# Reading a nanobody interface, side chain by side chain

The starting design is a nanobody modelled against a carboxypeptidase regulatory-like domain-containing protein from a Flavobacteriales bacterium. Its CDR3 lies along the target's strands, CDR2 reaches across to nearby loops, and CDR1 and the framework add further contacts.

Target sequence: MNFQPLHKRTLLHTALFILAVTCSLFANAQGHVVFKGSILMANSTNAEVSMIVTDGVDTMDVMIGRHGQYNFAVPANEIVSVIVTSENHITKEIKLDTHNAPEAKGPFARTAQVEFYVELEPQSTTQPMMYSGLAGSIYFAPQGEGVRTMIVPTPQPKNMLVSNTFTAAL

Starting nanobody: DVQLQESGGGLVQAGGSLRLSCAASGSFLDLALVGWWRQAPGKEREFVARILDGVKTDLADSVKGRFTISIDSAENTLALQMNRLKPEDTAVYYCFAWRLRSYWGQGTQVTVSS

Backbone model:
Amino acid sequence: MNFQPLHKRTLLHTALFILAVTCSLFANAQGHVVFKGSILMANSTNAEVSMIVTDGVDTMDVMIGRHGQYNFAVPANEIVSVIVTSENHITKEIKLDTHNAPEAKGPFARTAQVEFYVELEPQSTTQPMMYSGLAGSIYFAPQGEGVRTMIVPTPQPKNMLVSNTFTAAL
Amino acid sequence: DVQLQESGGGLVQAGGSLRLSCAASGSFLDLALVGWWRQAPGKEREFVARILDGVKTDLADSVKGRFTISIDSAENTLALQMNRLKPEDTAVYYCFAWRLRSYWGQGTQVTVSS
Repeated sequence: MNFQPLHKRTLLHTALFILAVTCSLFANAQGHVVFKGSILMANSTNAEVSMIVTDGVDTMDVMIGRHGQYNFAVPANEIVSVIVTSENHITKEIKLDTHNAPEAKGPFARTAQVEFYVELEPQSTTQPMMYSGLAGSIYFAPQGEGVRTMIVPTPQPKNMLVSNTFTAAL
Repeated sequence: DVQLQESGGGLVQAGGSLRLSCAASGSFLDLALVGWWRQAPGKEREFVARILDGVKTDLADSVKGRFTISIDSAENTLALQMNRLKPEDTAVYYCFAWRLRSYWGQGTQVTVSS
């Protein structure tokens, strides 16, 4: 509840929404992890950027601040995809895995925080580029050894995603 | 604002096929993520299939090999081809699209009789 992506000023008449979200959290009896950071873009300060979080059950549009900042929460012990896109930029899909997230101590002890940044790369004007899969992942090391990230190598031309087919010679 | 309208739902026997279509008031090529979710009676809505950036497809494990998702750019429709249908595929199927915000269709009922 404290780390909803919606700004306080945008929460008018959100009592029903908050109740639905809090009921879901109580039903799961799980902690959560707060993810926050900014979208970085080399040549544009006000490009329209969109971010969505999906877990294969539901979707959540993430509000992006006018300086590219974002803040959202994911339940503990889940794997979600974060998709970030902007016109004329290469779309990135990032896996967030909240298994092994540390439990904070105290009455509000279910909140770990992870800060990360997403740099959007300009799309090629002559040869469209894309990641064949994830652009990266964020996960927690076992036994409280902290947060880890994995960065996937540079994107590939779209035409390199052609599937191979084998035909038996007779 | 994007308006989404599903069609092609109905009653079919197990083992049969159906093709769902979704029409949009704007171009599907301008949408970053498009797909299909479904909701069975008494259950949470669940992911079925999606297309990211018009080319990267993904399907739920429960429908892989049976369902195919595609965009018909000439007709500007999002299609879900459903083959070898099972009673557990019975649900309301929702078209979904996203770019700056999410848009949902009203849903189309699919009923698979045993």

Residues are numbered sequentially along each chain, not by an antibody scheme. All structures and binding effects here are model predictions, not experimental findings. Each mutant is built from and compared with the working design, the best one so far.

## Mutant 1: Arg50→Ser

Introducing Arg50→Ser into the binder sharply lowers its predicted affinity. Arg50, in CDR2, forms a salt bridge with the target's Glu93, and with serine the model finds no reliable binding mode. Serine is short and neutral, so it probably cannot replace that pairing.

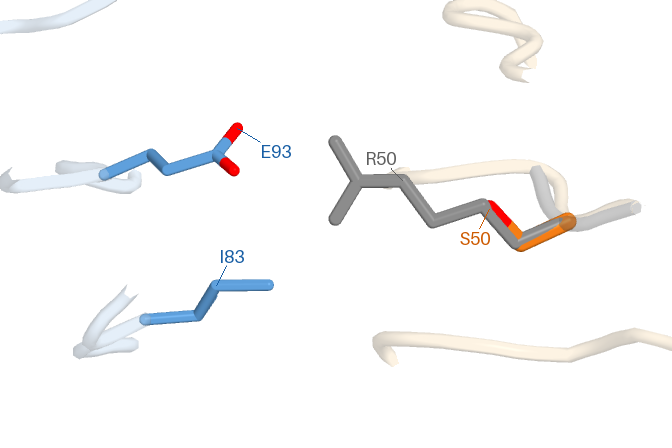
Arg50→Ser overlaid on the earlier pose near Ile83 and Glu93, with the old side chain gray, the new one orange and target residues blue. Only one of the repeated predictions is pictured each time, with dashes for its possible hydrogen bonds; the text goes by what most predictions agree on, which may be fewer bonds.

## Mutant 2: Arg99→Leu

The Arg99→Leu mutant's predicted grip is far looser. In CDR3, Arg99 hydrogen-bonds through its backbone to the target's Ser50. Leucine could make the same bond, so the contacts don't explain why this mutant has no convincing placement.

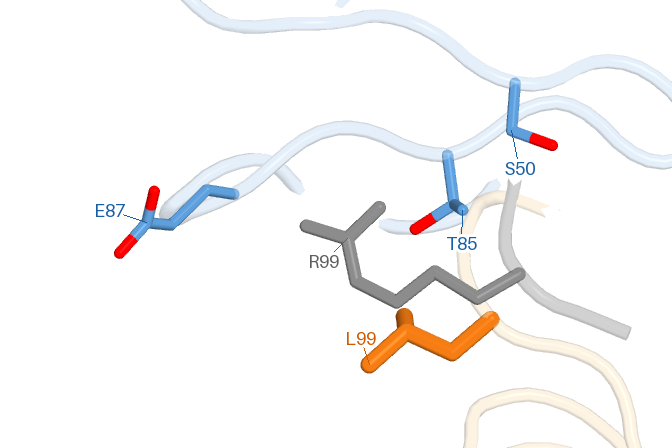
Arg99→Leu beside the target's Ser50, Thr85 and Glu87.

## Mutant 3: Phe96→Gly

The Phe96→Gly change seems to hurt modelled binding badly. This CDR3 ring rests on the target's Ile52 and Thr59, and without it the docking becomes uncertain. Glycine likely leaves a gap where the ring covered nonpolar surface.

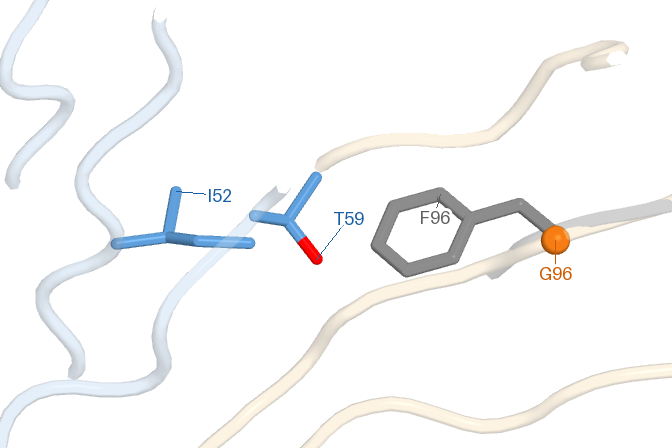
Phe96→Gly overlaid on the earlier pose, with the target's Ile52 and Thr59.

## Mutant 4: Arg50→His

After Arg50→His, predicted affinity is much lower. The salt bridge to the target's Glu93 gives way to an unresolved pose. Histidine can hydrogen-bond, but it is shorter than arginine and mostly uncharged at neutral pH, so polarity alone appears insufficient.

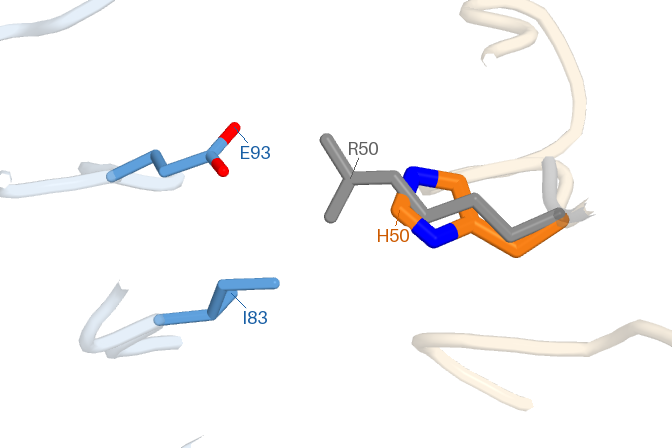
Arg50→His overlaid on the earlier pose, with the target's Ile83 and Glu93.

## Mutant 5: Leu100→Phe

With Leu100→Phe, predicted binding appears essentially unaffected. Either side chain at this CDR3 position leans on the target's Glu48, and the binder's Val55 picks up a contact with the target's Val162. There seems to be room for a ring but little reward for it, and the working design keeps leucine.

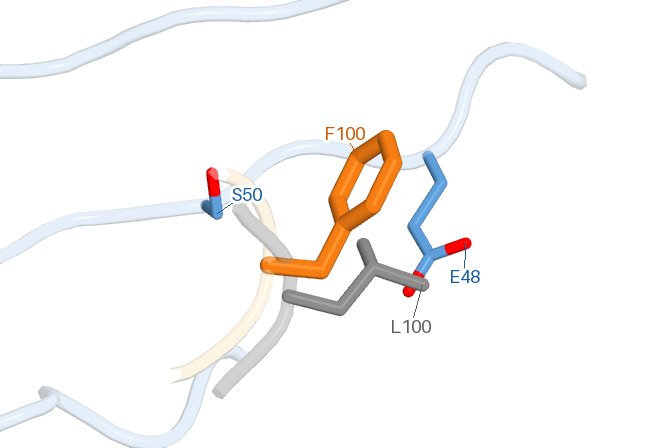
Leu100→Phe beside the target's Glu48 and Ser50.

## Mutant 6: Lys56→Leu

Introducing Lys56→Leu raises predicted affinity. In CDR2, Lys56 lies against the target's Met130 and hydrogen-bonds to the backbone of Gly133. Leucine gives up that bond but nestles against both Met130 and Ser132, suggesting that this loop values nonpolar contact more.

Nearby, the binder's Leu52 trades the target's Thr91 for Glu93, and the backbone of binder Asp53 gains a hydrogen bond to target Lys158. These shifts may contribute too. Leu56 joins the working design.

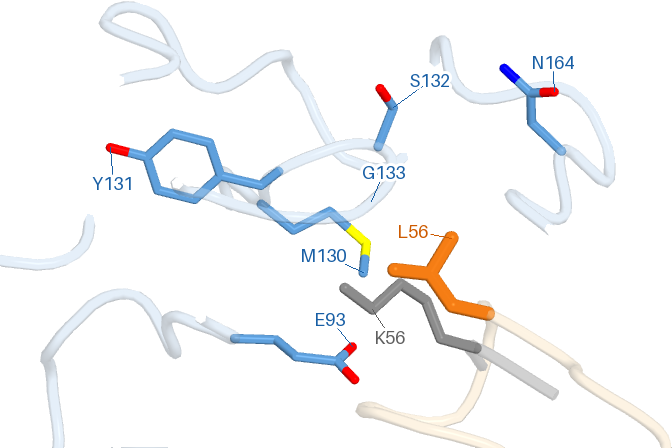
Lys56→Leu with the target's Glu93, Met130, Tyr131, Ser132, Gly133 and Asn164.

## Mutant 7: Phe96→Val

The Phe96→Val mutant's modelled grip is much looser, and it has no dependable pose. Valine is hydrophobic, but presumably too small to cover the target's Ile52 and Thr59 as phenylalanine does. Together with the glycine result, this points to a need for bulk.

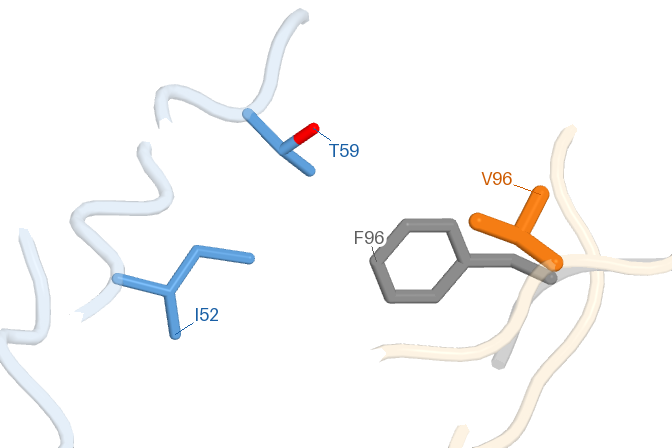
Phe96→Val overlaid on the earlier pose, with the target's Ile52 and Thr59.

## Mutant 8: Asp53→Asn

The Asp53→Asn change seems to do serious harm to predicted binding. Asp53, in CDR2, hydrogen-bonds to the target's Thr91 and, through its backbone, to Lys158. Asparagine is nearly the same shape, yet the model can no longer place the binder with confidence. The negative charge may be what matters, perhaps because that lysine is close.

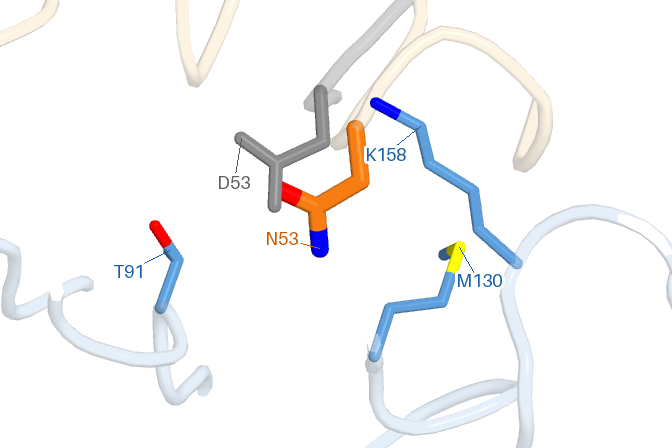
Asp53→Asn beside the target's Thr91, Met130 and Lys158.

## Mutant 9: Arg50→Phe

After Arg50→Phe, computed affinity is far lower, with no clear binding mode. Phenylalanine offers bulk but no charge to pair with the target's Glu93. Small, polar and aromatic replacements all fare poorly, which suggests that arginine's reach and positive charge are the useful features.

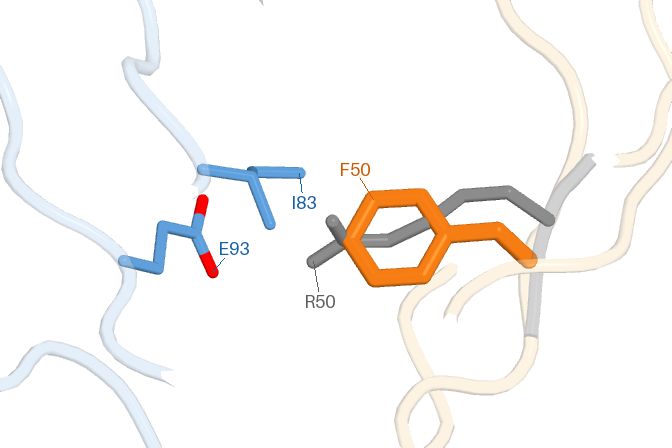
Arg50→Phe beside the target's Ile83 and Glu93.

## Mutant 10: Trp98→Val

With Trp98→Val, predicted binding appears greatly diminished. This CDR3 tryptophan spreads over the target's Ser50, Met51, Ile52, Ile83 and Thr85. Valine probably cannot span that stretch of strands, and the mutant's position on the target becomes doubtful.

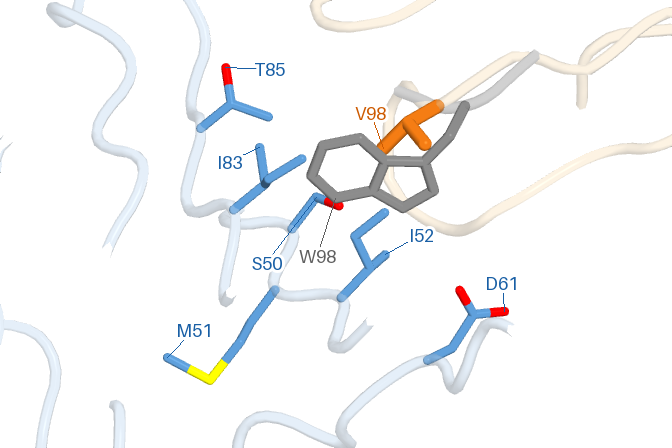
Trp98→Val with the target's Ser50, Met51, Ile52, Asp61, Ile83 and Thr85.

## Mutant 11: Asp58→Glu

Introducing Asp58→Glu into the binder raises its predicted affinity. The aspartate, in CDR2, has no consistent contact with the target, while the longer glutamate comes near the target's Glu93. Like charges would normally repel, so the contacts don't account for the gain. Glu58 is carried forward.

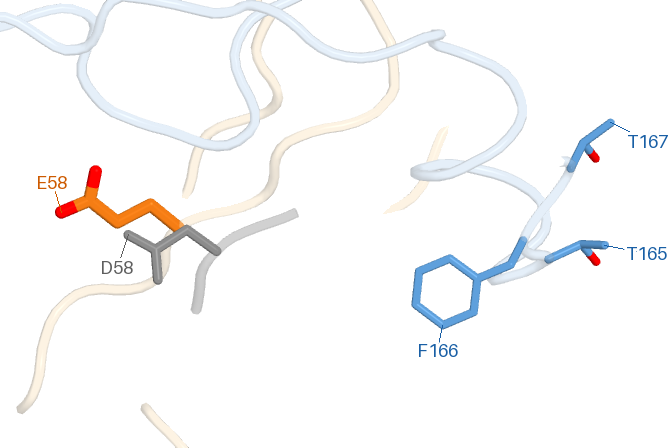
Asp58→Glu with the target's Thr165, Phe166 and Thr167.

## Mutant 12: Leu56→Asn

The Leu56→Asn mutant's predicted grip is far looser. Asparagine replaces leucine's packing against the target's Met130 and Ser132 with hydrogen bonds to the backbone of Tyr131 and Ser132. The binder's Val55 also loses touch with the target's Leu161.

Both leucine and the original lysine offer Met130 a hydrocarbon surface, which asparagine largely lacks. New hydrogen bonds may not make up for that, since polar groups must shed water to form them. Leu56 stays.

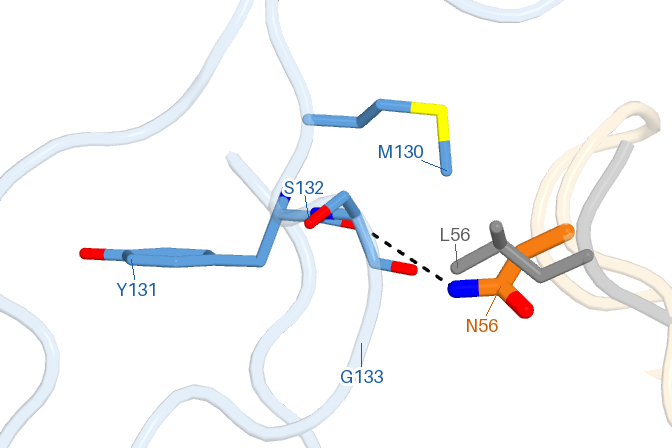
Leu56→Asn beside the target's Met130, Tyr131, Ser132 and Gly133.

## Mutant 13: Ala32→Val

The Ala32→Val change seems to help modelled binding. In CDR1, alanine only grazes the target's Thr85, whereas valine sits firmly against it, plausibly filling spare room. The binder's Asp53 loses its hydrogen bond to the target's Thr91, so that bond alone is unlikely to explain the aspartate's importance. Val32 enters the working design.

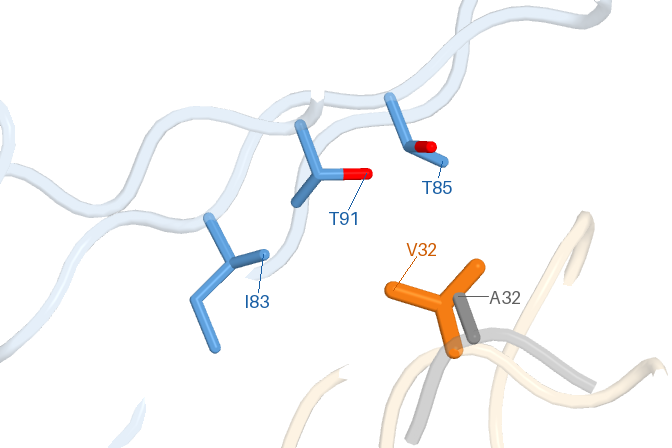
Ala32→Val with the target's Ile83, Thr85 and Thr91.

## Mutant 14: Trp98→Gln

After Trp98→Gln, predicted affinity is much lower, and the model settles on no trustworthy pose. Glutamine is longer than valine, but it too lacks the broad, flat face that tryptophan lays over the target's strands around Ile52 and Ile83. That face is probably what this patch needs.

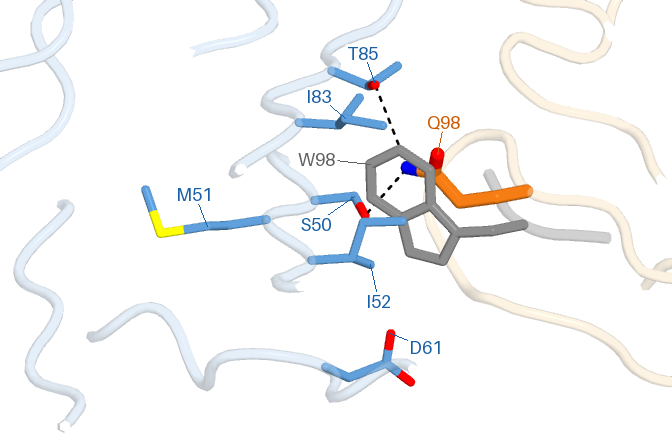
Trp98→Gln with the target's Ser50, Met51, Ile52, Asp61, Ile83 and Thr85.

## Mutant 15: Arg101→Lys

With Arg101→Lys, predicted binding appears about the same. Both side chains at this CDR3 position just brush the target's Asp61, and both are positive, so the swap likely changes little that the target encounters. The working design keeps arginine.

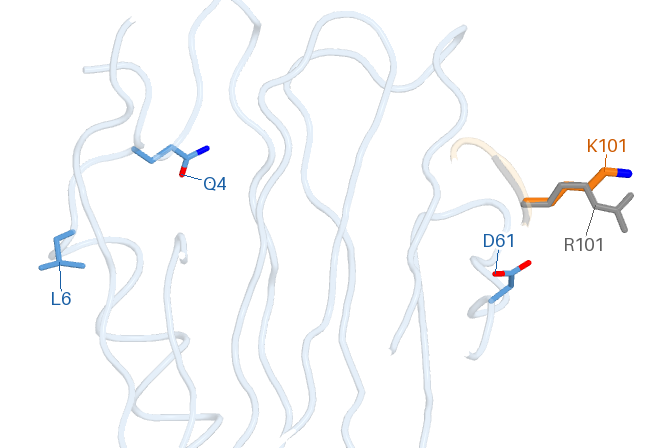
Arg101→Lys with the target's Gln4, Leu6 and Asp61.

## What this target wants

The best design overall carries Ala32→Val/Lys56→Leu/Asp58→Glu. It is predicted to bind far better than the starting nanobody, with a confidently modelled interface.

Final nanobody: DVQLQESGGGLVQAGGSLRLSCAASGSFLDLVLVGWWRQAPGKEREFVARILDGVLTELADSVKGRFTISIDSAENTLALQMNRLKPEDTAVYYCFAWRLRSYWGQGTQVTVSS

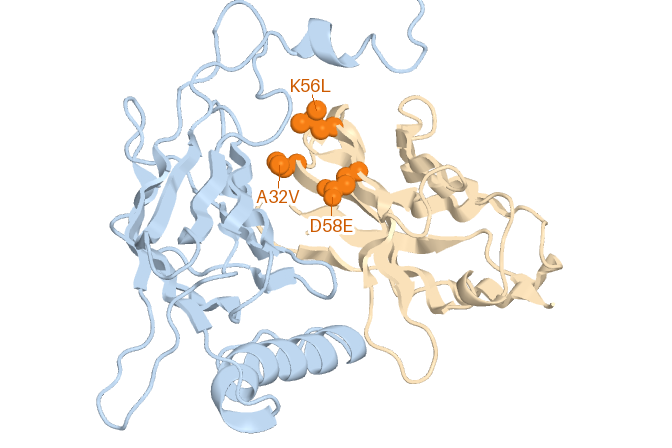
The final complex, with the target pale blue, the binder pale orange and the mutated side chains as orange spheres.

The predictions favor large aromatics over the target's strands: binder Phe96 on Ile52 and Thr59, and binder Trp98 on the patch around Ile52 and Ile83. They also favor the binder's Arg50 paired with target Glu93, and an aspartate at binder position 53. The binder's Arg99 is worth keeping and Glu58 is preferred, though the contacts explain neither.

Around that core, modest nonpolar side chains do well, with binder Val32 against the target's Thr85 and binder Leu56 against Met130 and Ser132. Binder positions 100 and 101 tolerate the similar residues tried. The predictions argue against shrinking the aromatics, removing the charge at binder positions 50, 53 or 99, and giving up packing on Met130 in exchange for hydrogen bonds.